The target is a bacterial FMN-dependent NADH-azoreductase.

Target sequence: MTHILIVESSPRGTESASRKLTGKLRERLEMQYPEATIIERDLVKDALPQLDQPTLKAISTKDPVEAESLKEAAYLSDQLVDELMMSDLLVIACPMWNFGIPPSLKAWIDYVVRAGKTFNYAGAG

Starting nanobody, numbered sequentially along the chain: QVQLVESGGGLVQAGDSLTLSCAASGRTDSVLSYGWFRQHPGKEREFVASIFRFTGSTYYADSVKGRFTISRDDVKNMVYLQMNSLKPEDTAVYYCAATTTLPRYGAAEDYQYWGQGTQVTVSS

The two are predicted to dock like this:
Amino acid sequence: MTHILIVESSPRGTESASRKLTGKLRERLEMQYPEATIIERDLVKDALPQLDQPTLKAISTKDPVEAESLKEAAYLSDQLVDELMMSDLLVIACPMWNFGIPPSLKAWIDYVVRAGKTFNYAGAG
Amino acid sequence: QVQLVESGGGLVQAGDSLTLSCAASGRTDSVLSYGWFRQHPGKEREFVASIFRFTGSTYYADSVKGRFTISRDDVKNMVYLQMNSLKPEDTAVYYCAATTTLPRYGAAEDYQYWGQGTQVTVSS
């Protein structure tokens, strides 16, 4: 079964050119992969909380004891990482906004880029 | 689309250990989280433990931390609950649950699929 994750970050609603393109892509994917599971993560409609100090500490600490004591603060990050890791195809709808990516997309990236879960910074294994 | 069948319940004495098993079948490729919940007589189901399928992250209710361990066997499509140092207050019907969406911490209503339950009775 193919799993597709579409991450939508356009700050505009249904009038957004980015959201219209995402909608057309979704229709095409449904036609080409009729049995695929497609999950939409709309970062504007369901905004992520600002990354606070307990959450940052929980997801960045290298101390296993500290990580365990702060584990509940990492819950949302773990959820988003799990959703991402399930997907076979990732679509990121990223309109240009003020010479960069939307703040909502940056927030999502901050939650999902995890050392030891979504990347490994220690290549000397 | 997901079927869950619990086993391993029974009568034990306080201080004993018990392992519950949950066999998952059907469209399990879309499951994001498995959980164990329990229901004391006359009360609502309460959260016991959960595991995220891909990260392997585990979460526990305060009342069971350090005593219970949730785990999963990918090959056998099994979810386990190892229960150590059992207390009379652990007496309940234990339910295995699964969801294909992101559940809020400890929220039984966010789980879509449920087993039939298995009785655990801990005598003093």

All structures and binding effects here come from computation rather than experiment.

## Round 1: CDR2

Ser57Arg ranks worse than the starting design, which remains the template. The serine hydrogen-bonds to the target's helical Asp78. Arginine forms a salt bridge there and reaches target Lys71, but it also comes near the positive Lys117. That repulsion, along with contacts lost at binder positions 30, 54 and 55, may outweigh the new charge pair.

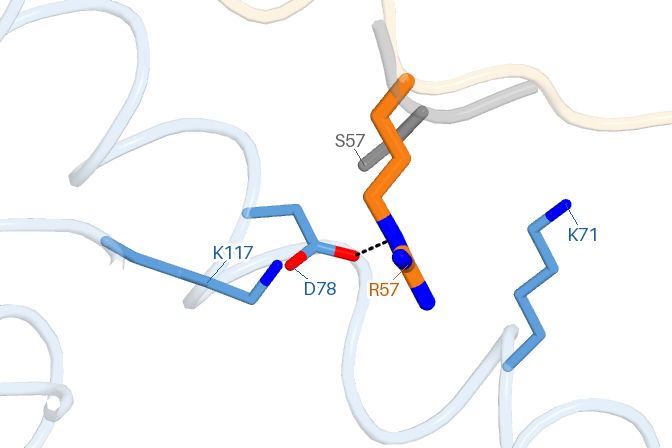
Ser57Arg with target Lys71, Asp78 and Lys117; in close-ups, the old side chain is gray, the new one orange and target residues blue. Here and below, any dashes link polar atoms that lie close in one sampled model; a bond that most other predictions lack is treated as absent in the text.

## Round 2: CDR3

Arg104Lys is predicted to be neutral, so the template stands. Both side chains are positive and only graze the target's Tyr75 and Gln79, leaving little to gain or lose.

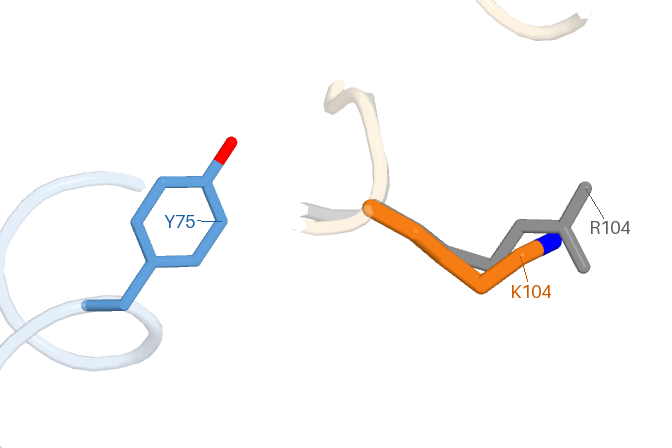
Arg104Lys with target Tyr75.

## Round 3: CDR3

Tyr105Arg ranks about level with the template and is not kept. Both residues lie against target Glu72 and Tyr75, with arginine turning the hydrogen bond to Glu72 into a salt bridge. One polar contact probably just stands in for another.

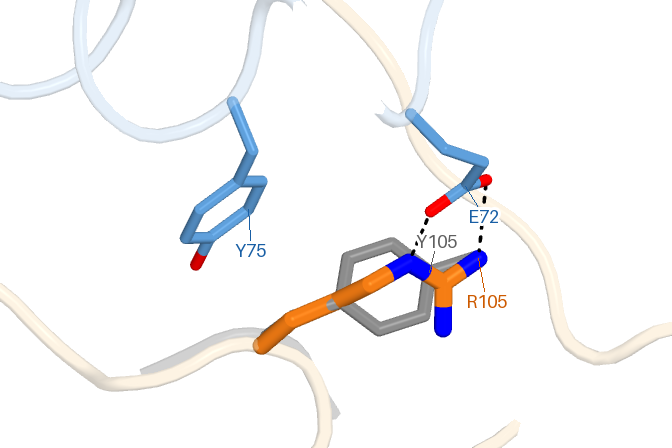
Tyr105Arg with target Glu72 and Tyr75.

## Round 4: CDR2

The calculation strongly disfavors Phe52Tyr, and it is dropped. The phenylalanine rests on the target helix among Tyr75, Asp78, Gln79 and Asp82. With tyrosine, no reliable binding arrangement is predicted. The added hydroxyl may be hard to bury here, though there are no contacts to check that against.

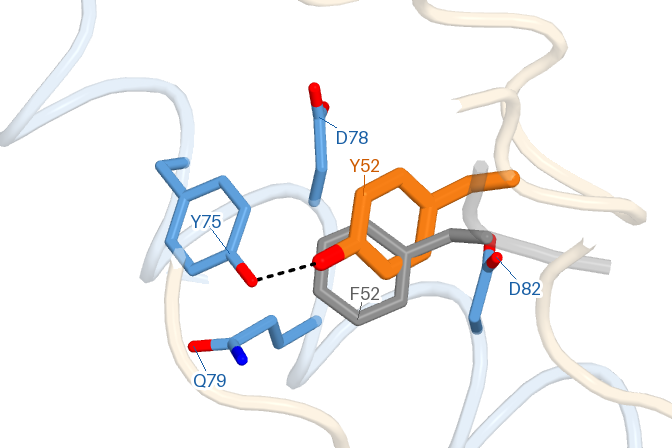
Phe52Tyr with target Tyr75, Asp78, Gln79 and Asp82.

## Round 5: CDR2 and CDR3

Phe52Leu+Pro103Ala ranks better and becomes the template. Leucine still covers target Asp78, Gln79 and Asp82, but no longer reaches Tyr75. Ala103 keeps the backbone hydrogen bond to Gln79 and gives up the one to Tyr75.

Elsewhere, the binder's Tyr59 settles against Asp78 and its Leu102 against Arg41, while Ser30 and Ser57 lose their hydrogen bonds. Smaller side chains may let the loops seat differently, but neither mutation can be credited alone.

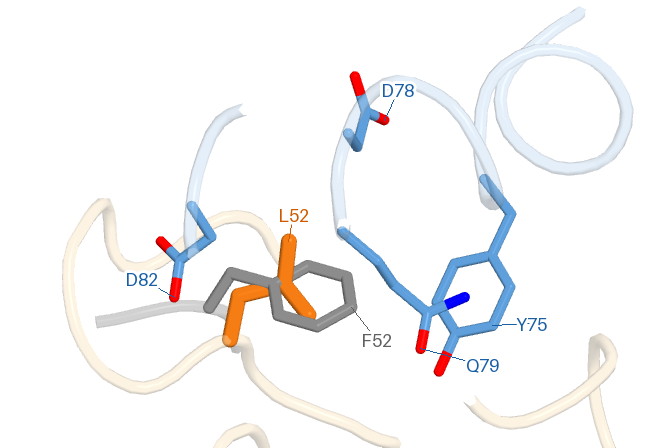
Phe52Leu with target Tyr75, Asp78, Gln79 and Asp82.

## Round 6: CDR1

Ser30Arg is predicted to be beneficial and is carried forward. In the template, the serine has no stable partner. Arginine extends to a target strand, hydrogen-bonding to the backbone of Ile38 and lying along Ile39, and the binder's Arg53 now meets Met86. Arginine's long stem and hydrogen-donating tip seem well suited to this strand.

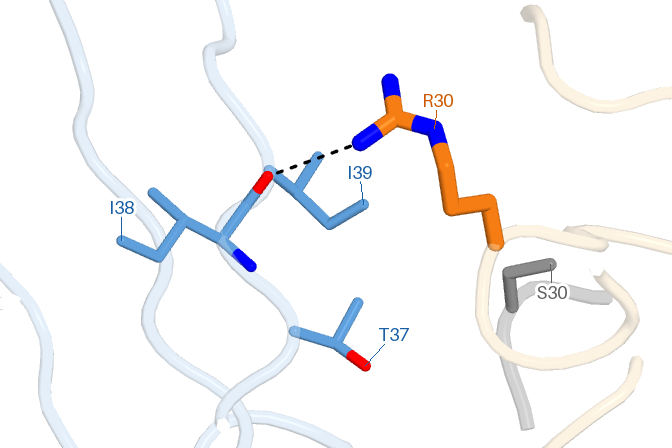
Ser30Arg with target Thr37, Ile38 and Ile39.

## Round 7: CDR2

Leu52Phe+Phe54Ile ranks lower, leaving the template in place. Phe52 regains target Tyr75. Ile54 retains the backbone hydrogen bond to Asp82 and contact with Met85 and Met86, and also leans on Asp82.

Although the binder's Asp29 picks up His3, its Arg30 loses the bond to Ile38 and its Arg53 leaves Met86. These knock-on losses could explain the drop, whichever mutation causes them.

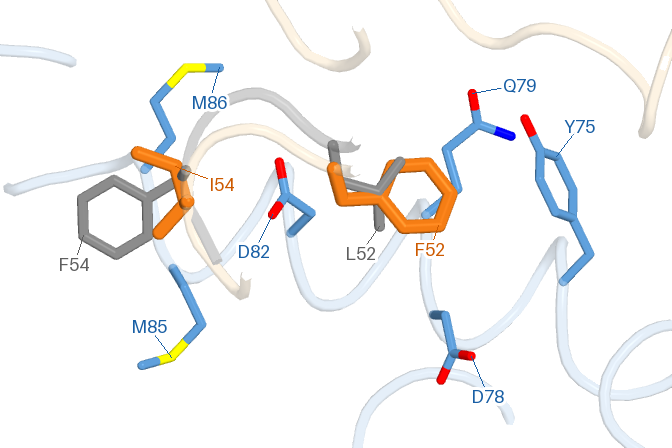
Leu52Phe+Phe54Ile with target Tyr75, Asp78, Gln79, Asp82, Met85 and Met86.

## Round 8: CDR2 and CDR3

Thr55Tyr+Tyr105Val ranks far worse and is discarded. Thr55 hydrogen-bonds to target Asp82 through both backbone and side chain. Tyrosine keeps only the backbone bond and puts its ring against Val81 and Met85. Val105 still meets Glu72 and Tyr75, while the binder's Tyr59 loses its packing against Asp78.

Losing the threonine's well-placed hydroxyl is a plausible cause, but the smaller residue at 105 could also contribute.

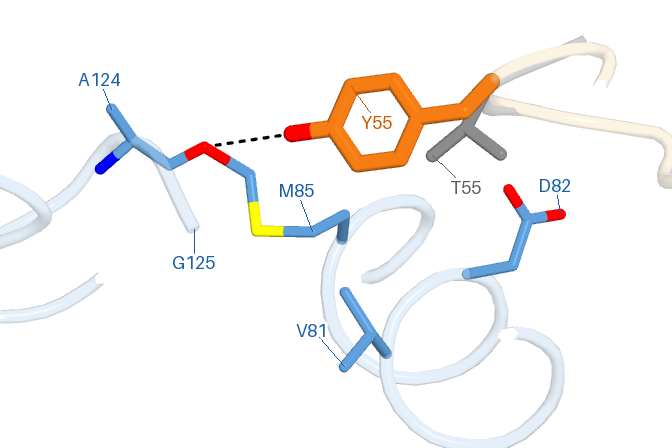
Thr55Tyr with target Val81, Asp82, Met85, Ala124 and Gly125.

## Round 9: CDR2

Arg53Asn leaves the ranking essentially unchanged and is not adopted. Arginine rests against target Met86, whereas the shorter asparagine only skims Asp82. The Met86 contact from this position therefore looks dispensable, making it a weaker suspect for the drop in round 7.

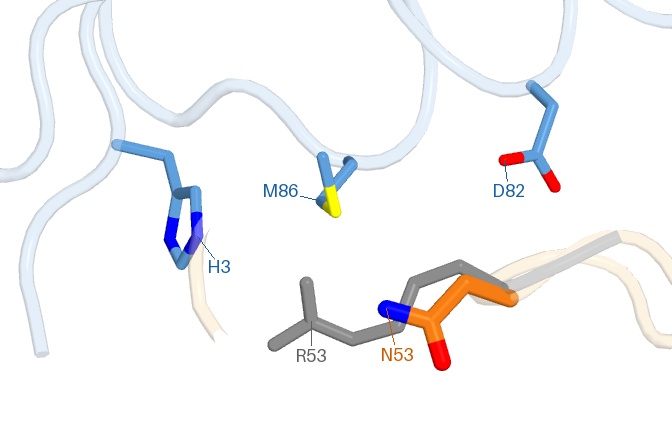
Arg53Asn with target His3, Asp82 and Met86.

## Round 10: CDR3

For Thr101Gln the predicted effect is neutral, and threonine stays. Neither residue does more than brush target Gln79. The binder's Leu32 gains contact with Glu83, to no evident benefit.

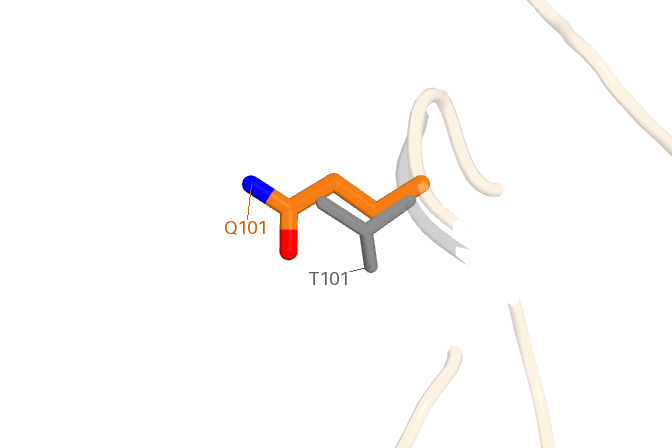
Thr101Gln, with no target residue near enough to be drawn.

## Round 11: CDR2

Phe54Tyr is neither favored nor disfavored, so the template holds. The backbone hydrogen bond to target Asp82 survives, and either ring covers Met85 and Met86, whose flexible, nonpolar side chains suit an aromatic partner. Unlike position 52, this site apparently has room for a hydroxyl.

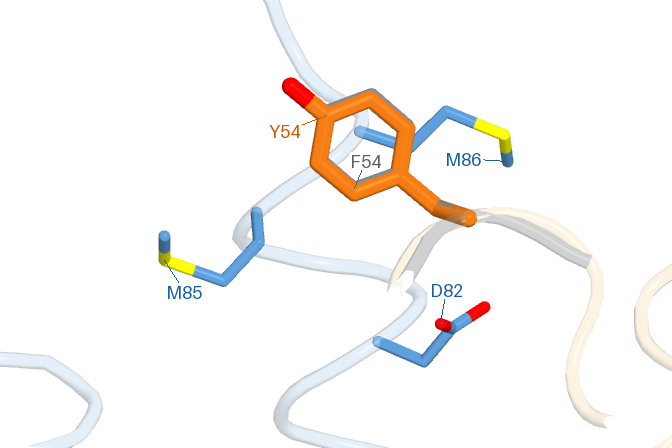
Phe54Tyr with target Asp82, Met85 and Met86.

## Round 12: CDR1

Leu32Lys ranks higher and joins the template. Leucine makes only glancing contact with a charged patch of the target formed by Arg41, Asp82 and Glu83. Lysine forms a salt bridge with Glu83, which appears to outweigh its closeness to the positive Arg41. Here a charge pair is added where there was hardly any interaction, whereas in rounds 1 and 3 it replaced a hydrogen bond.

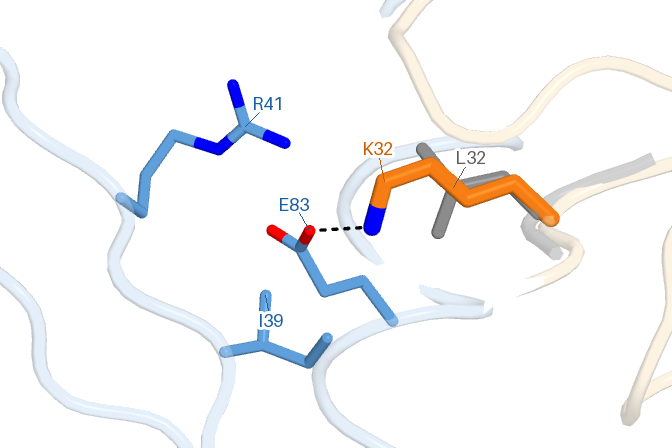
Leu32Lys with target Ile39, Arg41 and Glu83.

## Round 13: CDR3

Leu102Gln ranks about the same, and leucine is retained. It nestles against target Arg41, Gln79 and Leu80, while glutamine hydrogen-bonds to Arg41 and touches Leu76. The binder's Arg30 also gains contact with Thr37 but approaches the like-charged Arg26. This partly polar, partly greasy site seems to accept either chemistry.

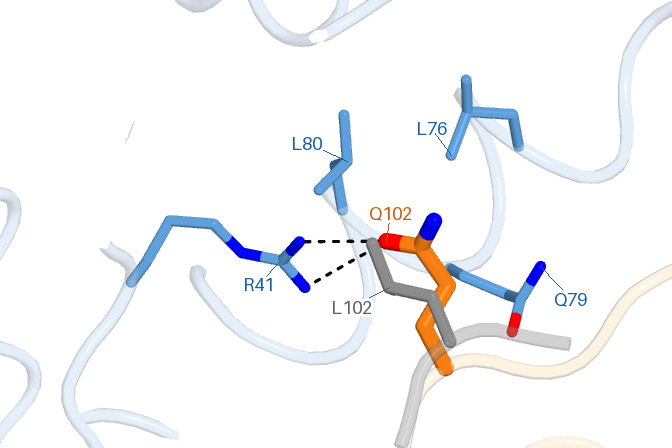
Leu102Gln with target Arg41, Leu76, Gln79 and Leu80.

## Round 14: CDR2

Leu52Phe+Phe54Ile, now on the template carrying Lys32, ranks far lower and is rejected. Phe52 again reaches target Tyr75. Ile54 holds Asp82, Met85 and Met86, but misses Gly125, which the phenylalanine touches in this template.

The binder's Arg30 once more loses its bond to Ile38 and its Arg53 leaves Met86, and now Asp29 also loses a hydrogen bond to Thr37. The repeat suggests that this CDR2 pair disturbs CDR1's hold on the target strand.

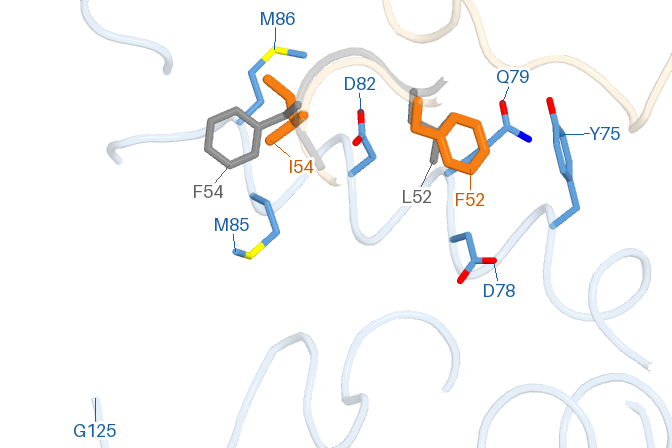
Leu52Phe+Phe54Ile with target Tyr75, Asp78, Gln79, Asp82, Met85, Met86 and Gly125.

## Round 15: CDR1

Lys32Arg+Ser33Trp is predicted to be deleterious and is not kept. Arginine moves the salt bridge from target Glu83 to Asp82, though it still touches Glu83. Ser33 has almost no contact, while tryptophan hydrogen-bonds to Gln79 and lies against it. Binder framework residues Lys65 and Asp62 both approach Glu72, the lysine attracted and the aspartate repelled.

The bulky tryptophan or the relocated salt bridge could be responsible, but the contacts do not settle it.

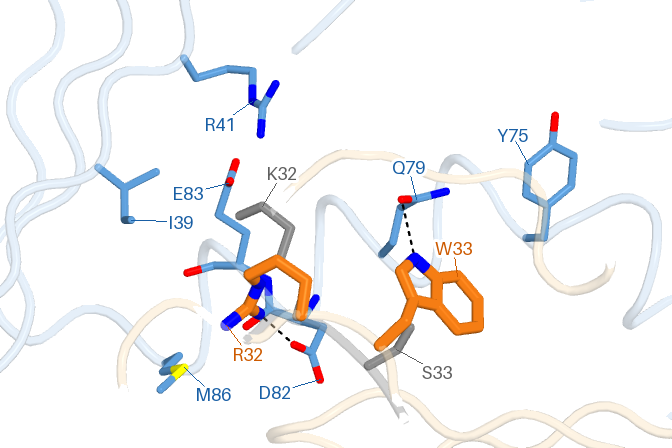
Lys32Arg+Ser33Trp with target Ile39, Arg41, Tyr75, Gln79, Asp82, Glu83 and Met86.

## Round 16: CDR2 and CDR3

Leu52Met+Arg104Phe is disfavored by the calculation, so the template is unchanged. Methionine keeps leucine's target contacts and adds Tyr75, while position 104 stays at the fringe of Tyr75 with either residue. No contact is lost that would explain this. Methionine's flexibility or the swap of a charge for a largely unpartnered ring might be the cost.

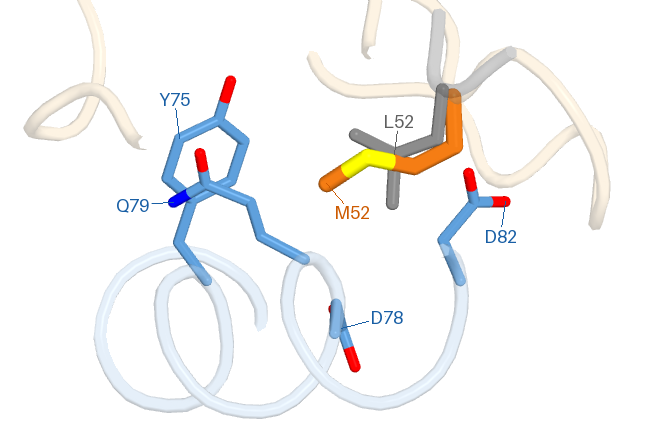
Leu52Met with target Tyr75, Asp78, Gln79 and Asp82.

## The final design

The best design carries Ser30Arg+Leu32Lys+Phe52Leu+Pro103Ala. It ranks far better than the start, and its interface is predicted with confidence.

Final sequence: QVQLVESGGGLVQAGDSLTLSCAASGRTDRVKSYGWFRQHPGKEREFVASILRFTGSTYYADSVKGRFTISRDDVKNMVYLQMNSLKPEDTAVYYCAATTTLARYGAAEDYQYWGQGTQVTVSS

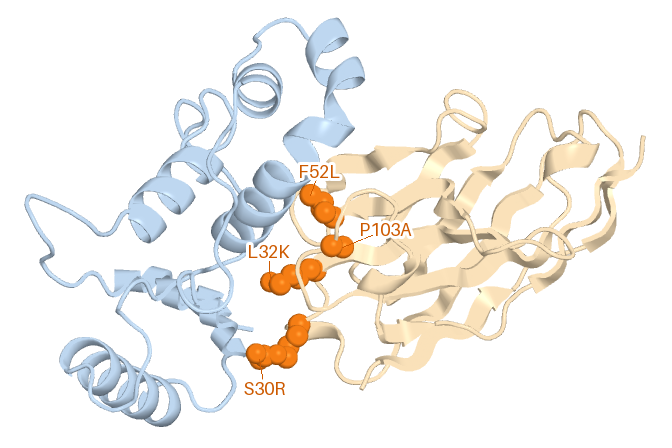
The final complex, with the target pale blue, the binder pale orange and side chains that differ from the start as orange spheres.

## What this target wants

The predictions favor a binder that covers the target's helical face from Lys71 to Met86 with CDR2 and CDR3, and reaches the neighboring strands with CDR1. In CDR2, they favor a compact nonpolar leucine at 52, although it was only introduced together with Ala103. Position 54 takes either phenylalanine or tyrosine over target Met85 and Met86. Thr55 supplies a small hydroxyl for Asp82, and Tyr59 hydrogen-bonds to Asp78.

In CDR1, the calculation prefers long, positive side chains with specific partners: Arg30 for the backbone of target Ile38, and Lys32 for Glu83. In CDR3, Ala103 holds Gln79 through its backbone, 102 accepts leucine or glutamine, and 105 accepts tyrosine or arginine beside Glu72 and Tyr75. The single mutations tried at 53, 101 and 104 make little predicted difference.

The predictions argue against tyrosine at 52 and arginine at 57. They also disfavor Leu52Phe+Phe54Ile and Thr55Tyr+Tyr105Val, and less severely Lys32Arg+Ser33Trp and Leu52Met+Arg104Phe, though only as pairs. Acidic as this surface is, a new salt bridge is not always favored: the one that helps comes from a position that was doing little and leaves the other contacts intact.